# A minibinder interface on a Clostridiaceae universal stress protein

The target, a nucleotide-binding universal stress protein of the UspA family from Clostridiaceae, has the sequence: MKKIFLLIDGSEICPKAYEHAKKIAEKFDSQIIIFNAQDLTPPFGWLYNPVILKNEKSNPQKIAKRIVEDEKKSFNGTGIKVTTETALGDPAVTILETVEKKDCDLIIMFTHGMSRSKRFLIGSVTNKMVLHSKIPVLVIR

The starting design, an 81-residue minibinder, has the sequence: SEEEERARVEFMDAQEEFLGDEVHVGFAGLLEALSDEELDALVDILSPEERRIFRRLVRAYRRFMRGEISLEEYVRRVRRR

This is the structural model for those sequences.
């Protein structure tokens, strides 16, 4: 387990979940790739028009970069090699493409900020990862 | 395959049902690709009782994926309290 793909959505991550991910990376001397995808599929892609894209706070590329760079700061001082990646598009597609391109060994998904029922598979992205990933997926809430 | 996809969904449902009202760590997808050492590290956050239940689910899932039990037998095992 040398390359961990860490999927985040910008929501607050439980401190216990965050420390668990660090322990895994330290145990196996893994590097971490922090990733965020901004969903541009309908209807979400229909919200981005030229006026909205000129506003930096609503620009999806700027949002994604802010999310991953903020999370990278949480690894400061740990000695873990951490890089960031972002994508715009269909989240499941961009995740699977990036995981393959970067030759990742494990996907860790933080789902704390999603609407929560008693169901583990609460979003189409999580369900697609469970069904279509070619590498192990760990979901942390 | 369709059966493998069904088995993954059944595993996820069993985790939600038996690992308490609030699952802090769930595991999905391709468990057969992990060594025992790797799996133990991934679930270390779980309580001793939760780890015991999780190991029961993993044993059934691995036996199904190895062709040692049928899907029907696997589903019976993972749904058992």
């Amino acid at each position: 387990m040398k390359k961990i793909f860490l999927l985040i959505d910008g929501s607050e991550i439980c401190p216990k979940a965050y420390e668990h991910a660090k322990k895994i990376a330290e145990k196996f001397d893994s590097q971490i790739i922090i990733f965020n995808a901004q969903d541009l599929t309908p209807p979400f892609g229909w919200l981005y028009n030229p006026v909205i894209l000129k506003n930096e706070k609503s620009n999806p590329q700027k949002i994604a970069k802010r999310i991953v760079e903020d999370e990278k700061k949480s690894f400061n001082g740990t000695g873990i090699k951490v890089t960031t990646e972002t994508a715009l598009g269909d989240p499941a597609v961009t995740i699977l493409e990036t995981v393959e391109k970067k030759d990742c060994d494990l996907i860790i998904m933080f789902t704390h900020g999603m609407s929560r029922s008693k169901r583990f598979l609460i979003g189409s992205v999580t369900n697609k990862m469970v069904l279509h990933s070619k590498i192990p997926v760990l979901v942390i809430r | 395959s369709e059966e493998e996809e069904r088995a993954r969904v059944e595993f996820m449902d069993a985790q939600e049902e038996f690992l308490g009202d609030e699952v802090h760590v769930g595991f999905a997808g391709l468990l057969e690709a992990l060594s025992d050492e790797e799996l133990d590290a991934l679930v270390d956050i779980l309580s001793p009782e939760e780890r015991r239940i999780f190991r029961r689910l993993v044993r059934a899932y691995r036996r199904f994926m190895r062709g040692e039990i049928s899907l029907e037998e696997y589903v019976r095992r993972v749904r058992r309290r």

## The site

A short binder strand pairs with the target's C-terminal strand through backbone hydrogen bonds to Val137 and Val139. On one side, the binder's first helix lies against target Phe120 and Leu131. On the other, its second helix and the following loop meet the target helix bearing His20, Ile24, Lys27 and Phe28.

None of these binders has been made or tested, and all structures and effects on binding are predictions. Each trial changes the binder and is compared with the parent sequence, the best design up to that point.

## The strand, second helix and adjoining loops

Trial 1 puts leucine in place of Ala33, a loop residue with no persistent target contact. Predicted affinity is essentially unchanged, and alanine stays. The leucine rests on target Pro136, but this extra nonpolar contact apparently adds little.

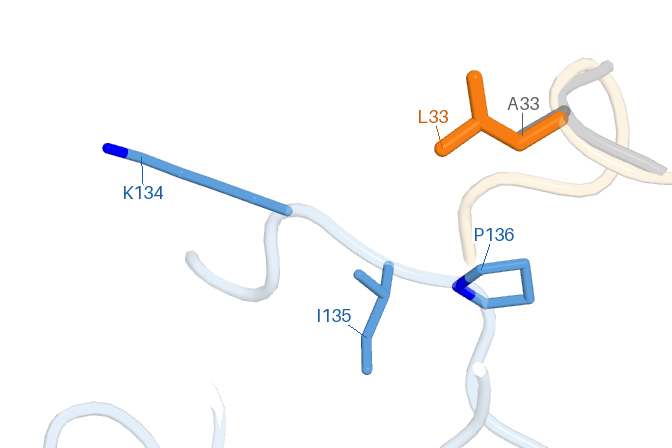
Leucine in place of Ala33 near target Lys134, Ile135 and Pro136, with the old side chain gray, the new one orange and target residues blue. The close-ups each come from a single predicted structure, whose polar contacts are dashed; some don't hold up in repeat predictions, and the text doesn't count them.

Trial 2 tests glutamate in place of Ile45, which follows the second helix and lies against target Lys16 and His20. Predicted affinity falls sharply, and the change is rejected. The variant has no reliably modelled binding arrangement, so its contacts cannot be read. Possibly the site needs nonpolar contact, which a carboxylate supplies poorly even with a lysine nearby.

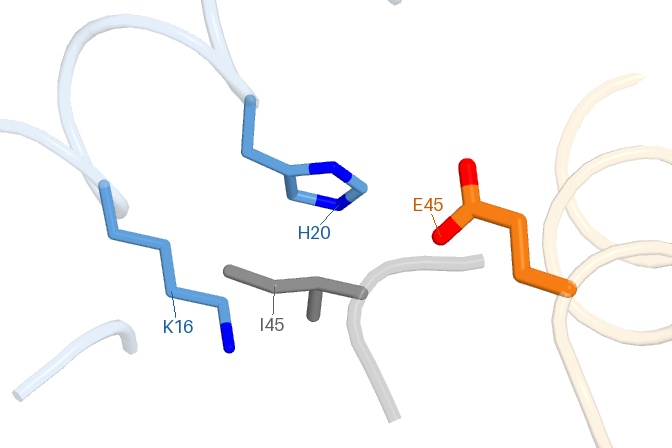
Glutamate in place of Ile45, overlaid on the parent's pose, with target Lys16 and His20.

Trial 3 combines tyrosine in place of Gly26, whose backbone pairs with target Val139, and valine in place of Ala41, which touches target Lys27 and Phe28. Computed binding goes up, and both changes enter the parent sequence. The tyrosine preserves the pairing, lies against Val139 and Arg141, and hydrogen-bonds to the latter, while the valine additionally reaches target Ile24. Both plausibly cover surface that smaller residues leave open, although their contributions cannot be separated.

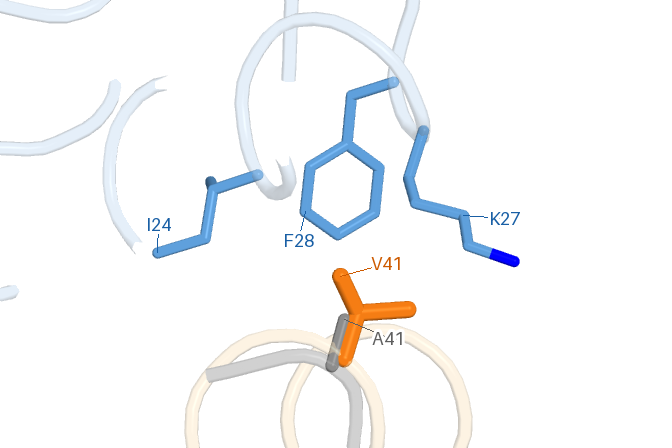
Valine in place of Ala41, with target Ile24, Lys27 and Phe28.

Trial 4 introduces proline in place of His24, which hydrogen-bonds to the backbone of target Arg141, and leucine in place of Phe27, which contacts target Leu138. The pair is predicted to strengthen binding and is carried forward. Proline keeps a backbone bond to Arg141, and leucine still meets Leu138. In the first helix, binder Arg8 now bonds to the backbone of target Val130 and Ser133 and lies against Leu131. A stiffer loop or a better-seated strand could be responsible, but neither change is isolated.

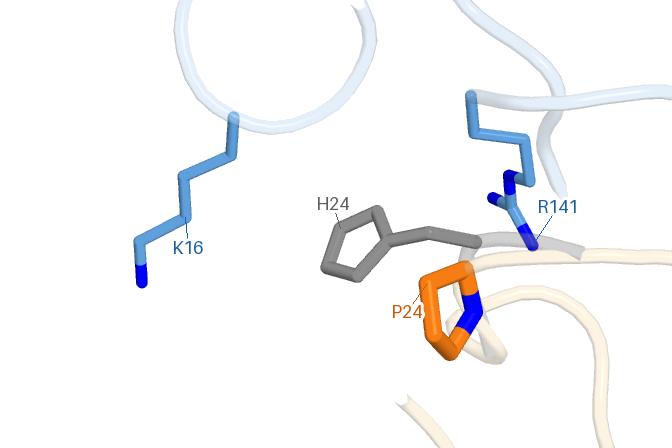
Proline in place of His24, with target Lys16 and Arg141.

## The first helix and the strand's surroundings

In trial 5, glutamine in place of Val9 alters a first-helix position that only grazes target Leu131. Predicted affinity is lower, so valine remains. Glutamine makes equally little contact, while binder Arg8 loses a bond to the Leu131 backbone and binder Leu31 leaves target Pro136. The cost may therefore be indirect.

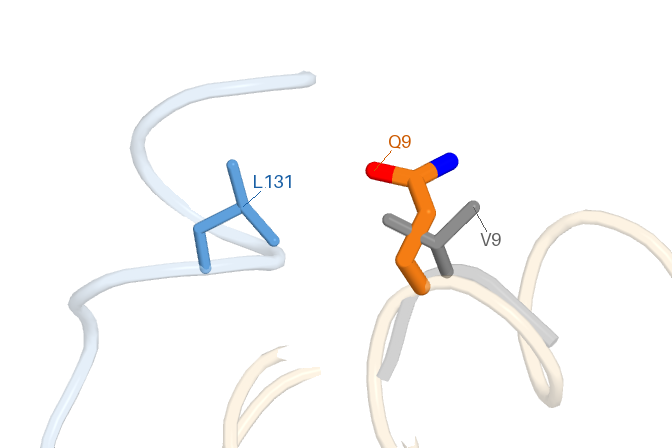
Glutamine in place of Val9, beside target Leu131.

Trial 6 pairs methionine in place of Tyr26, here touching target Met114 and paired with Val139, with asparagine in place of Asp44, which brushes target His20 and Lys23. Computed binding holds steady, and neither is adopted. Methionine retains the pairing and lies against Arg141, while asparagine only skims His20. An aromatic ring thus seems dispensable at position 26.

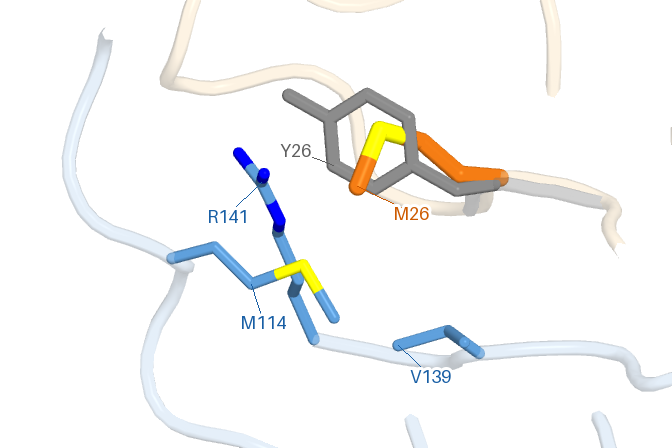
Methionine in place of Tyr26, with target Met114, Val139 and Arg141.

Trial 7 tries isoleucine in place of Val9, at the edge of target Leu131, and phenylalanine in place of Leu30, a loop residue that touches target Lys134 and bonds backbone to backbone with Ile135. Predicted affinity barely moves, and the parent sequence stands. Isoleucine meets Leu131 more fully, and phenylalanine adds packing against Ile135. Extra nonpolar bulk seems tolerated here but unrewarded.

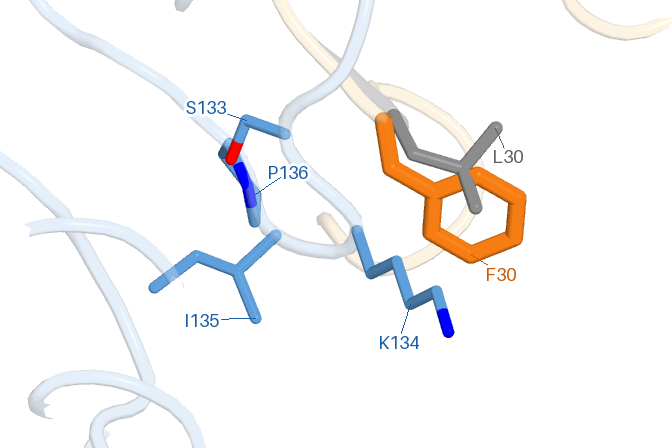
Phenylalanine in place of Leu30, with target Ser133, Lys134, Ile135 and Pro136.

Trial 8 places glutamate in place of Arg8 and valine in place of Pro24. The arginine bonds to the backbone of target Val130, Leu131 and Ser133, and the proline to that of Arg141. Together the changes are predicted to destabilize the complex severely, and both are discarded. Glutamate hardly reaches Leu131, while valine contacts Phe120 and Arg141 and pairs with Val139. Arginine can donate hydrogen bonds to the carbonyls exposed at the end of a target helix, and glutamate cannot. That is a likely cause, though the valine may contribute.

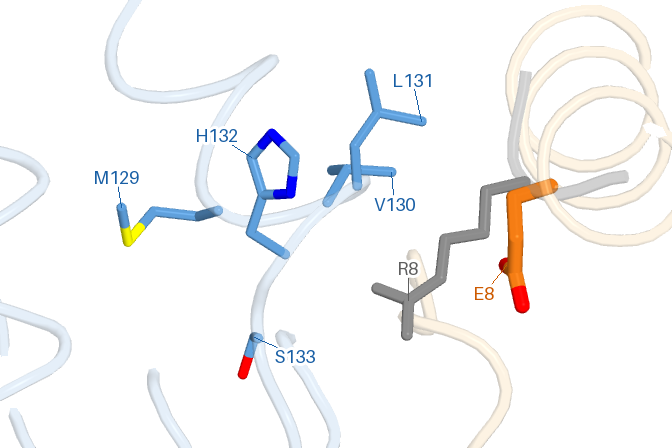
Glutamate in place of Arg8, with the target segment from Met129 to Ser133.

Trial 9 has glycine in place of Arg8, the partner of that same helix end, and phenylalanine in place of Leu42, which sits against target Ile24, Leu106 and Leu138. Predicted affinity is far lower, and neither change is kept. Glycine makes no lasting contact, whereas phenylalanine retains the leucine's partners and adds target Met1. This points toward the missing arginine, without excluding a cost from the larger ring.

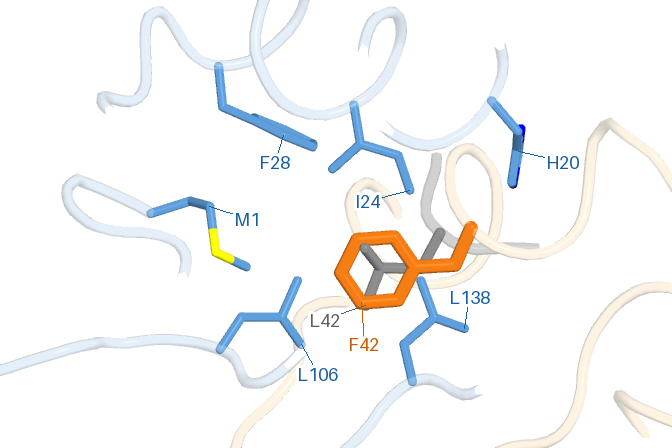
Phenylalanine in place of Leu42, among target Met1, His20, Ile24, Phe28, Leu106 and Leu138.

Trial 10 uses glycine in place of Leu30, removing the side chain that touches target Lys134 beside the backbone bond to Ile135. Predicted affinity rises, and glycine joins the parent sequence. Its backbone now bonds to both Ser133 and Ile135. Glycine permits conformations unfavorable to leucine or phenylalanine, which probably lets this loop fit the target more closely.

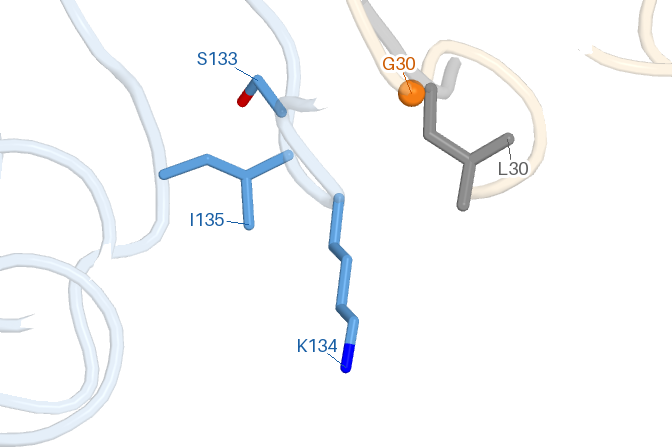
Glycine in place of Leu30, with target Ser133, Lys134 and Ile135.

## The two flanks of the interface

Trial 11 examines asparagine in place of Asp44 on its own; in the current parent sequence, the aspartate forms salt bridges with target Lys23 and Lys27. Computed binding stays level, and aspartate is retained. Asparagine has no stable contact, which suggests the bridges contribute little, as is common for charge pairs exposed to water.

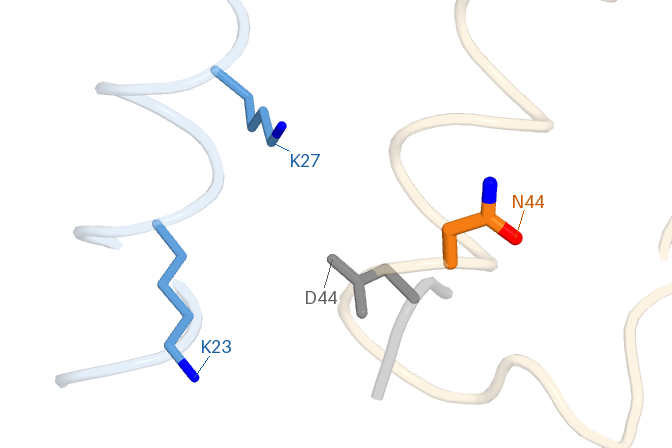
Asparagine in place of Asp44, with target Lys23 and Lys27.

In trial 12, tyrosine in place of Arg8 is the sole change, at the residue bonded to the backbone of target Val130, Leu131 and Ser133. It is predicted to weaken binding and is dropped. The ring lies against Val130 and Leu131 but makes none of those bonds, and binder Gly30 loses its bond to Ser133. Packing apparently cannot replace arginine's hydrogen bonding.

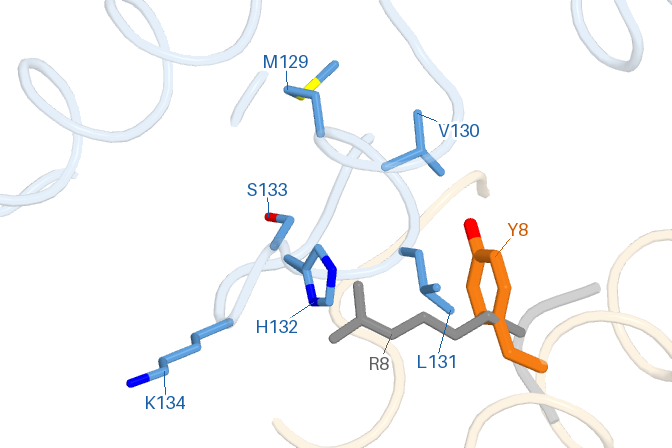
Tyrosine in place of Arg8, with the target segment from Met129 to Lys134.

Trial 13 sets serine in place of Asp44, the partner of target Lys23 and Lys27, and proline in place of Ile45, which rests on target His20. Predicted affinity is much the same, leaving the parent sequence unaltered. Serine only brushes His20, while proline maintains the packing there. Unlike glutamate, proline is nonpolar, which may explain why it is tolerated.

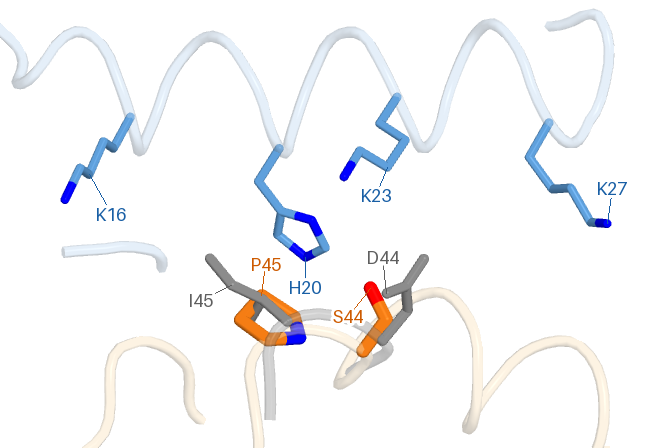
Serine in place of Asp44 and proline in place of Ile45, with target Lys16, His20, Lys23 and Lys27.

Trial 14 concerns valine in place of Glu4 and arginine in place of Asp13, two first-helix positions without regular target contacts. No appreciable effect on binding is predicted, and neither is taken up. The new side chains also stay clear of the target, which probably explains why even a charge reversal matters little.

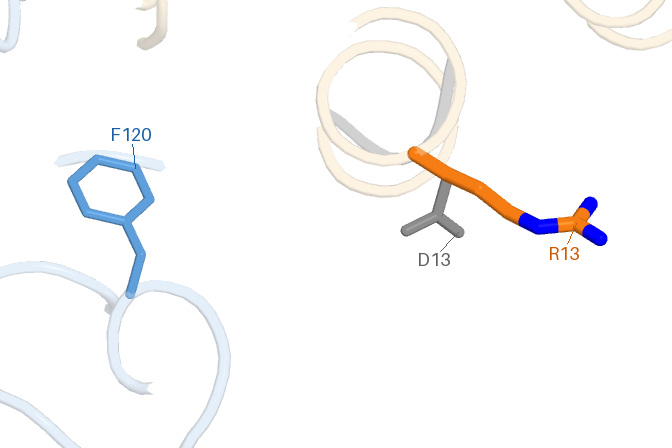
Arginine in place of Asp13, with target Phe120.

Trial 15 returns to leucine in place of Ala33, now with isoleucine in place of Val43 in the second helix; neither original residue consistently touches the target. Computed binding is comparable to that of the parent sequence, which is retained. Leucine reaches target Ile135 and Pro136, and isoleucine finds no partner. Added contact at position 33 again seems to offer little.

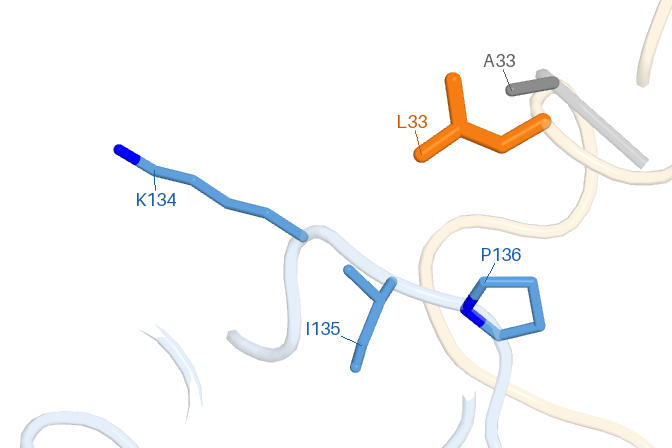
Leucine in place of Ala33, with target Lys134, Ile135 and Pro136.

Trial 16 couples aspartate in place of Arg8, which bonds to the target's helix end, with phenylalanine in place of Leu42, which contacts target Ile24, Leu106 and Leu138. Computed binding goes down steeply, and both are rejected. The binder shifts on the target: aspartate moves to Gly123 and Asn127, and phenylalanine adds Met1 and Phe28. Losing the arginine's anchoring bonds could explain this, but phenylalanine is never tested alone and may share the responsibility.

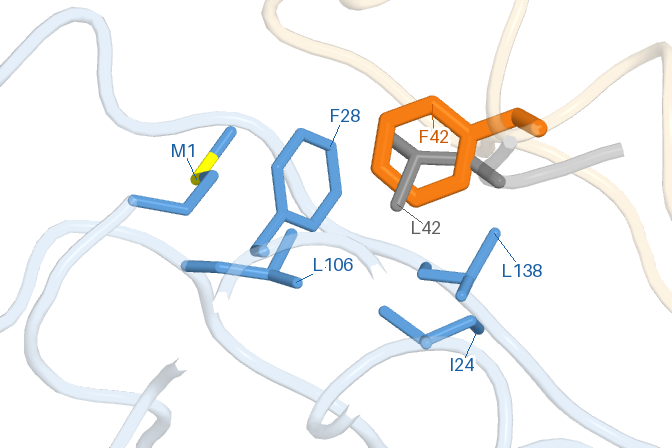
Phenylalanine in place of Leu42, with target Met1, Ile24, Phe28, Leu106 and Leu138.

## The strand and the loop after the second helix

Trial 17 brings methionine in place of Ala28, which touches target Val130 and pairs with Val137, and glutamine in place of the salt-bridged Asp44. Predicted affinity shows no clear change, so neither is carried forward. Methionine keeps the pairing and contacts target Thr126, Val130, Val137 and Val139, while glutamine lies against His20. The contacts do not explain why this broader packing brings no gain.

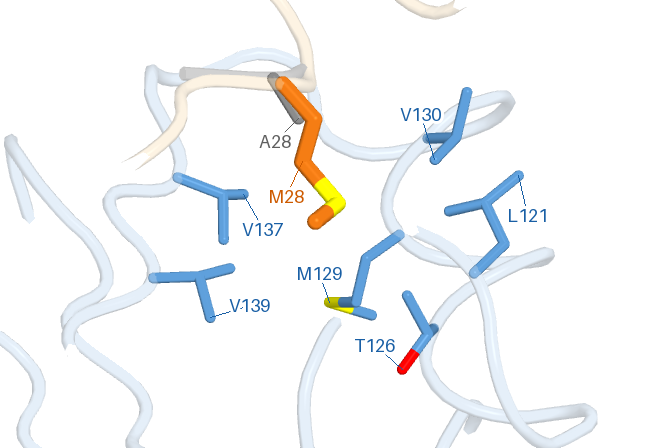
Methionine in place of Ala28, with target Leu121, Thr126, Met129, Val130, Val137 and Val139.

Trial 18 tests isoleucine in place of Val25, which contacts target Leu138 and Ile140, and valine in place of Ile45, on target His20. The complex is predicted to be about as stable as before, and the parent sequence stays. Isoleucine keeps only Leu138, valine keeps His20, and binder Val41 and Leu42 lose some packing. These conservative exchanges presumably preserve enough nonpolar contact.

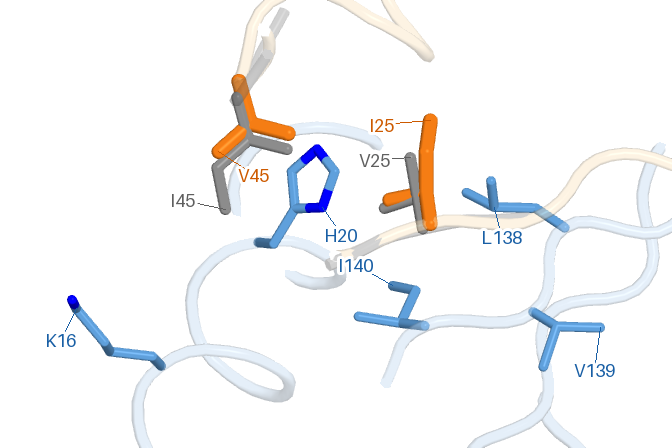
Isoleucine in place of Val25 and valine in place of Ile45, with target Lys16, His20, Leu138, Val139 and Ile140.

## What the target wants from a binder

The best design comes from trial 10 and carries Pro24, Tyr26, Leu27, Gly30 and Val41. Its interface is confidently modelled, and its predicted affinity is far higher than that of the starting design.

Its sequence is: SEEEERARVEFMDAQEEFLGDEVPVYLAGGLEALSDEELDVLVDILSPEERRIFRRLVRAYRRFMRGEISLEEYVRRVRRR

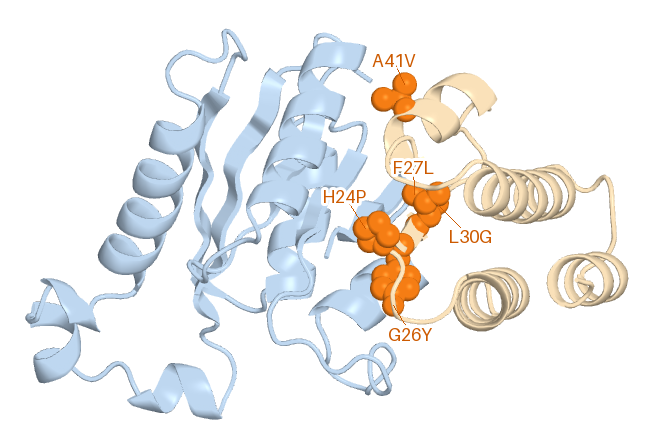
The final complex, with the target pale blue, the binder pale orange and side chains that differ from the start as orange spheres.

The predictions favor a binder whose backbone follows the target from Ser133 to Arg141, with strand pairing at positions 26 and 28 and glycine at 30. Nonpolar residues at 25 and 27 cover target Leu138, and either tyrosine or methionine serves at 26. Pro24 with Leu27, and Tyr26 with Val41, are supported only as pairs.

On one flank, the predictions favor arginine at binder position 8, bonded to the backbone of target Val130, Leu131 and Ser133, with a nonpolar neighbor at 9. On the other, they favor nonpolar residues at 41 and 42 against target Ile24 and its surroundings, and isoleucine, valine or proline at 45 against His20. Position 44 accepts several polar residues, and extra bulk at 28 or 33 brings no predicted gain. The changes to avoid, on these predictions, are replacing Arg8 and introducing glutamine at 9 or glutamate at 45.